The target is 5-formyltetrahydrofolate cyclo-ligase from an Actinomycetota bacterium.

Target sequence: MTPNKSVLRETAKIRRTKRTSSPPTPELIEYLKIKYPNQSKIGCYLNKMGEVSTKELISELASSYQLYGPTVQGQTLIWRKIDNSFQLGPFQIPEPTSEITIEASSLQCFILPALAVDLNGTRLGFGAGYFDRNLMNVQAEKIVLVHEEDVLTYIPQEPHDVSIDLIATESRLIKTNNQTVHN

Starting minibinder sequence: RLTVRLTRRAPAGDPVRQILDFDEDDDGITISASFEFPPAGRLTLAERLSVVQEGAAEVERLAEELRRQ

All structures and outcomes here come from computation, and none was measured in an experiment.

The first variant mutates the binder's L to H at position 49 and S to T at position 50, and comes out far behind the starting design in the prediction. L49 was nestled against the target's L46, K55, I58 and F86, while S50 hydrogen-bonded to K55. The variant cannot be placed reliably, perhaps because polar histidine suits that greasy patch poorly.

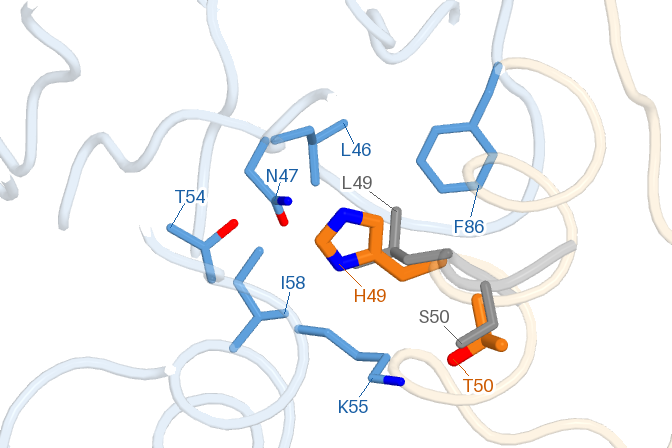
L to H at position 49 and S to T at position 50 near the target's L46, K55, I58 and F86, with old side chains gray, new ones orange and target residues blue. Each close-up shows one of several predicted models, with close polar atoms joined by dashes; some don't hold up in repeat predictions, and the text doesn't count them.

R to K at position 48 with A to V at position 57 comes out ahead and becomes the current lead. The shorter lysine keeps arginine's hydrogen bond to the target's N84 but drops the one to the D83 backbone, and V57 now grazes the target's M49. Elsewhere, the binder's I31 gains a backbone hydrogen bond to the target's Q92, while the binder's V59 leaves the target's L88. Neither mutation can take sole credit.

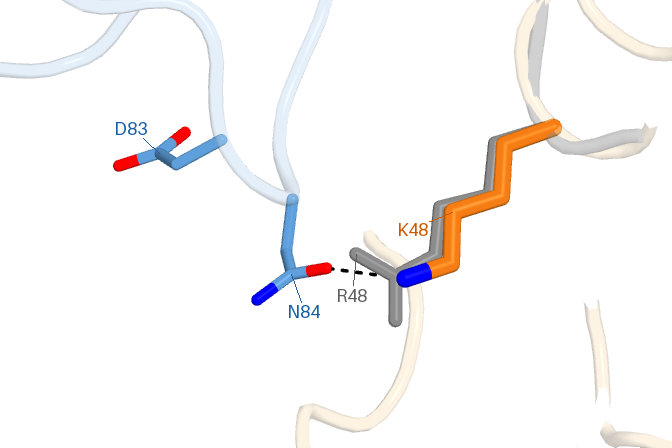
R to K at position 48, beside the target's D83 and N84.

With F to L at position 35 and L to R at position 45, the prediction falls far behind the current lead. The binder's F35 paired its backbone with the target's F86 and leaned on L88, while L45 rested against the target's I58, S59 and I82. No dependable pose emerges; the lost ring or the long, charged arginine could be responsible.

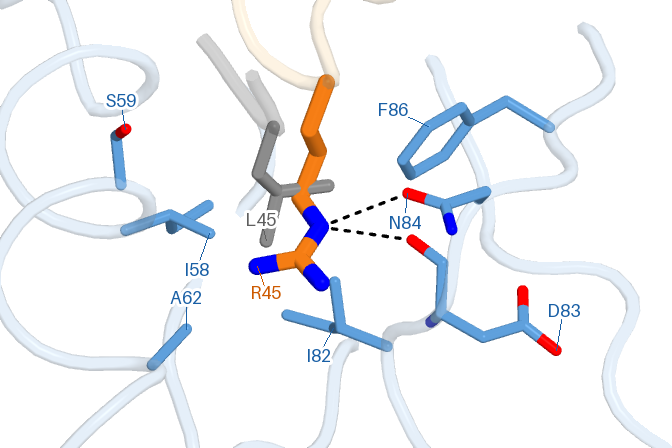
L to R at position 45, near the target's I58, S59 and I82.

Three mutations, S to E at position 32, L to I at position 45 and Q to N at position 53, together land far behind, leaving the binding mode uncertain. The binder's S32 only brushed the target's L88, but Q53 hydrogen-bonded to the target's N47 and K55. Asparagine may be too short to reach them, though branching at position 45 could also matter.

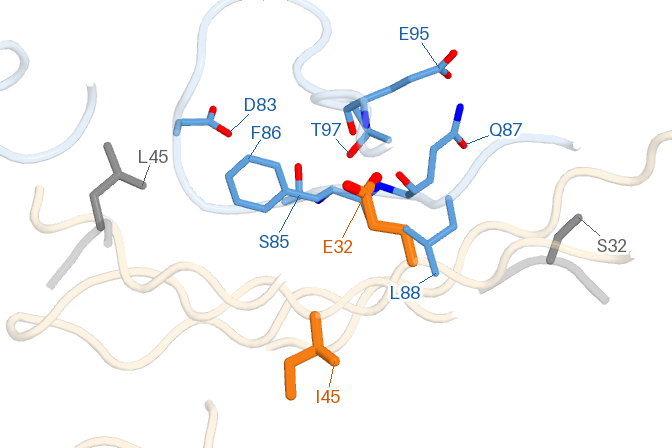
L to I at position 45 and S to E at position 32, laid onto the earlier pose, with the target's F86, Q87 and L88.

The next variant has I to T at position 19, D to E at position 21 and R to K at position 42. It comes out ahead and takes over as the current lead. None of these positions touches the target consistently, before or after, so contacts do not explain the gain.

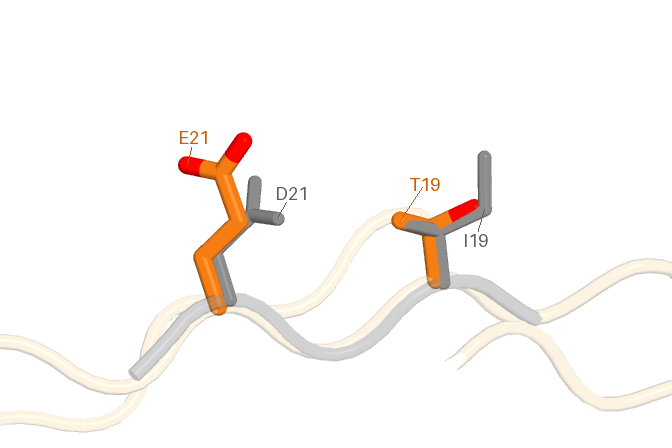
I to T at position 19 and D to E at position 21, with no target residue close enough to draw.

Pairing L to D at position 45 with G to A at position 55 puts the design behind in the prediction. The smaller aspartate keeps the target's S59 but loses I58 and I82, and the binder's A46 loses a backbone hydrogen bond to S59. Binder position 55 skims the target's L88 either way. A looser fit at this end of the binder's helix may contribute.

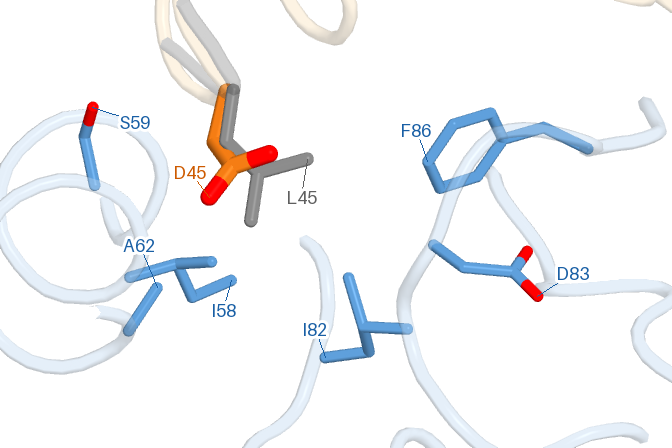
L to D at position 45, near the target's I58, S59 and I82.

A to V at position 33 plus V to F at position 52 also comes out behind. V33 preserves alanine's contacts with the target's L88, and F52 adds the target's Q87 to valine's F86 and P94. However, the binder's F35, L45 and L49 lose touch with the target's L88, S59 and L46, respectively, suggesting that the added bulk pries neighbouring contacts apart.

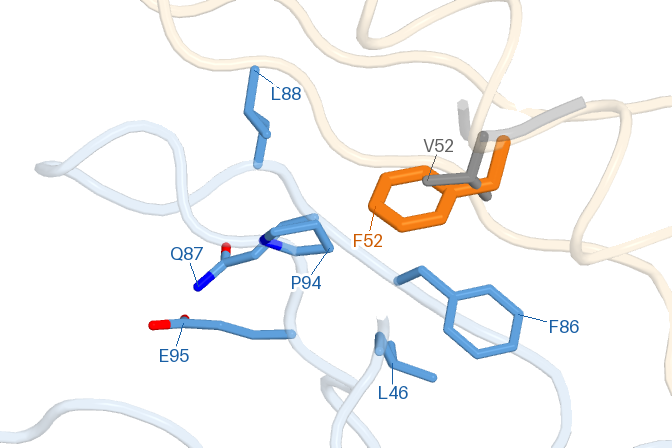
V to F at position 52, among the target's F86, Q87 and P94.

Combining F to L at position 35, K to N at position 48 and V to M at position 52 leaves the variant far behind, with no trustworthy placement. Previously, F35 and V52 lay against the target's L88, F86 and P94, and K48 hydrogen-bonded to its N84. Leucine at position 35 again accompanies a steep drop, but is never tested alone.

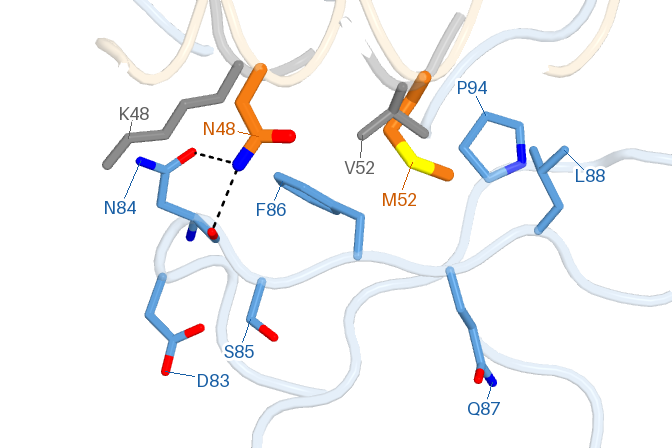
V to M at position 52 and K to N at position 48, near the target's N84, F86 and P94.

R to S at position 1, R to T at position 17 and L to D at position 45 finish about level with the current lead, which stays. The first two make no lasting target contact. D45 gives up the target's I82 but holds I58 and S59, so leucine appears dispensable here.

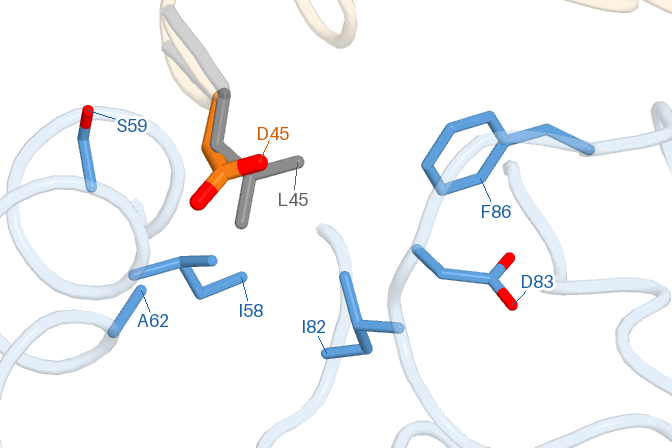
L to D at position 45, beside the target's I58 and S59.

The prediction is level again for R to S at position 1, L to D at position 45 and R to A at position 61, and nothing is carried forward. Once more aspartate keeps the target's I58 and S59 without I82, while the other positions stay off the interface.

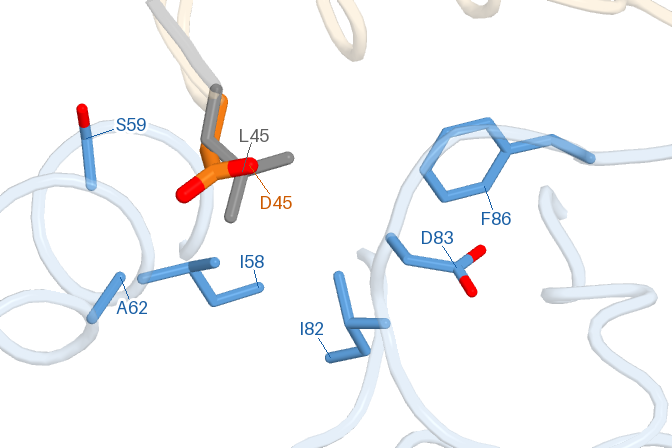
L to D at position 45, with the target's I58, S59 and I82.

Another variant joins R to S at position 1, A to S at position 12, A to D at position 40 and L to D at position 45. It comes out ahead, and all four mutations enter the current lead. Of these residues only D45 meets the target, retaining just S59 from leucine's partners. The contacts offer no explanation, and aspartate's mixed results suggest it is tolerated rather than preferred.

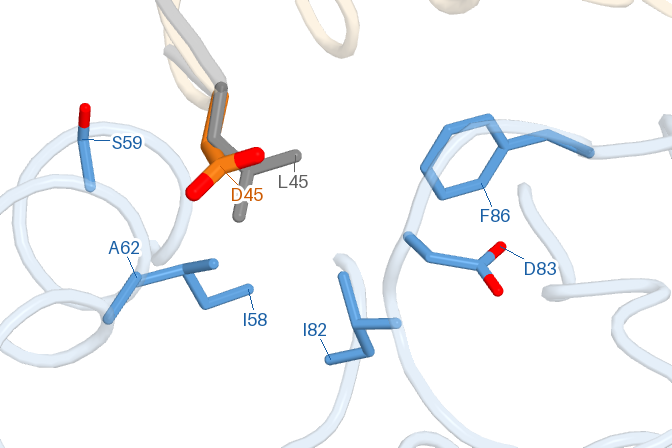
L to D at position 45, near the target's S59, I58 and A62.

Q to M at position 18 with L to S at position 43 moves ahead in the prediction and becomes the current lead. Neither position has a steady target contact, but the binder's K48 now hydrogen-bonds to the target's D83 backbone and lies against F86. The benefit may therefore be indirect, through better seating of the helix.

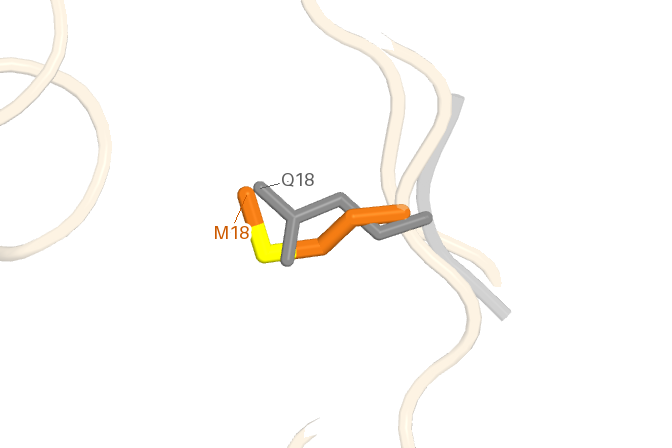
Q to M at position 18, with no target residue near enough to show.

D to Q at position 45, A to Y at position 46 and A to H at position 56 come out far behind, without a reliable pose. In the current lead, D45 and A46 make backbone hydrogen bonds to the target's S59, A46 abuts the target's K55, and A56 sits against its L88. Rings may simply not fit where these alanines approach so closely.

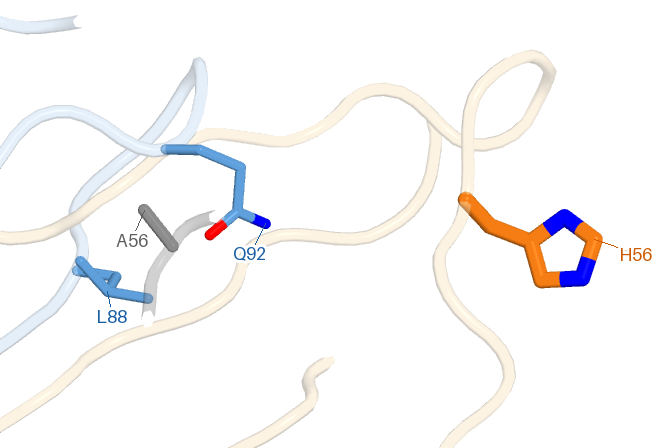
A to H at position 56, laid onto the earlier pose, beside the target's L88 and Q92.

The design also drops far behind with A to G at position 33, A to L at position 46, S to V at position 50 and E to H at position 60. Its placement is unresolved. The binder's S50 and E60 only grazed the target, so likelier causes are crowding at position 46 or a flexible glycine that removes the methyl group facing the target's L88.

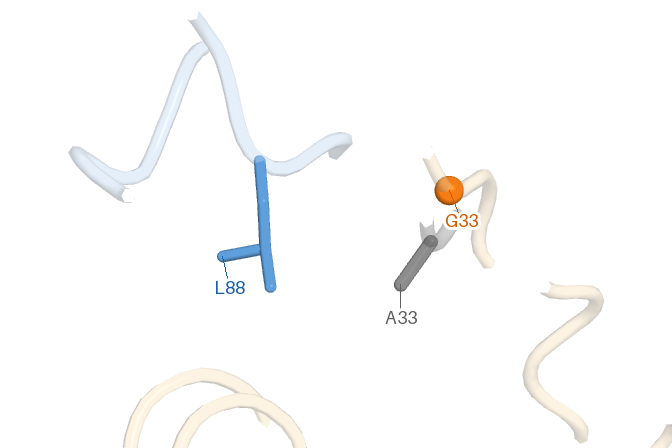
A to G at position 33, laid onto the earlier pose, next to the target's L88.

For D to H at position 45 with G to A at position 55, the prediction is about even, and the current lead stands. Histidine keeps aspartate's contacts and reaches the target's I82, and the binder's F35 gains contact with the target's F86, while A55 loses glycine's faint touch on the target's L88. Extra contacts evidently need not improve a design.

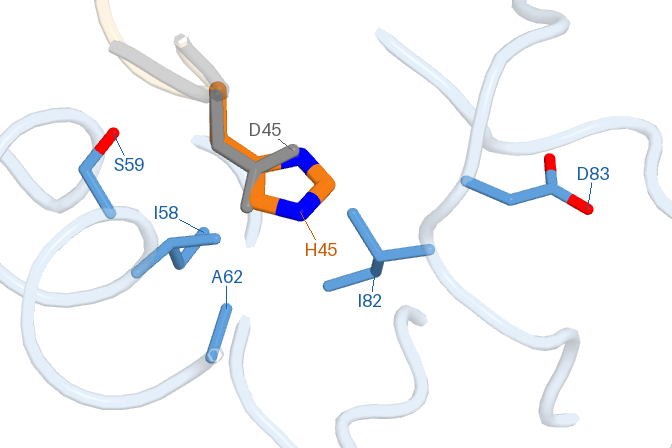
D to H at position 45, near the target's I58, S59 and I82.

F to E at position 37 and A to K at position 46 come out far behind, with no convincing pose. The binder's F37 paired its backbone with the target's N84 and covered F86, a job ill suited to charged glutamate. Lysine at binder position 46 could both crowd and repel the target's K55.

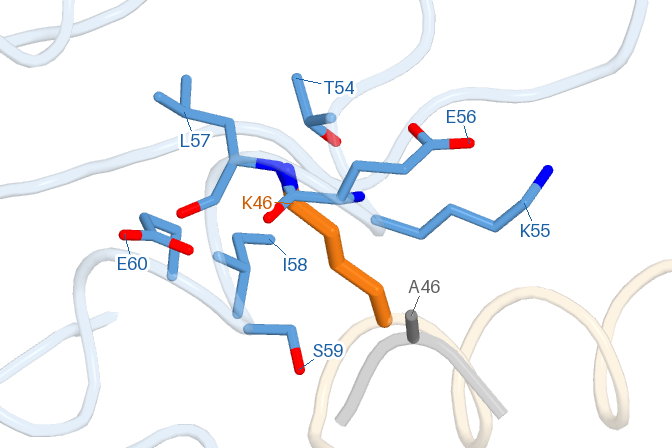
A to K at position 46, laid onto the earlier pose, near the target's K55, E56 and S59.

The best design overall is the current lead that gained M18 and S43. It comes out far ahead of the start, with a confidently predicted interface.

Its sequence: SLTVRLTRRAPSGDPVRMTLEFDEDDDGITISASFEFPPDGKSTDAEKLSVVQEGAVEVERLAEELRRQ

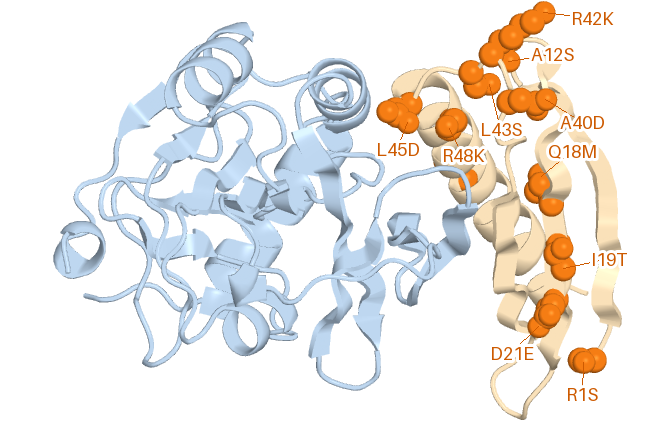
The whole final complex, with the target pale blue, the binder pale orange and side chains that differ from the start as orange spheres.

The predictions favor a binder whose strand and following loop, through A33, F35 and F37, pair with the backbone of the target's L88, F86 and N84, with alanine at position 33 and aromatic rings at 35 and 37. On the binder's helix they favor leucine at 49 against the target's L46, K55, I58 and F86, compact valine at 52 against F86 and P94, and small nonpolar residues at 56 and 59 against L88. Long polar side chains complete the interface, with the binder's K48 reaching the target's D83 and N84, and Q53 reaching its N47 and K55. Binder position 45 accepts leucine, aspartate or histidine, whereas 46 seems best kept as alanine.

The predictions disfavor added bulk at binder positions 46, 52 and 56, polar replacements at 37 and 49, and shorter side chains at 35 and 53. Because every variant combines mutations, these preferences remain inferences, and some of the predicted gain comes with changes that never steadily touch the target.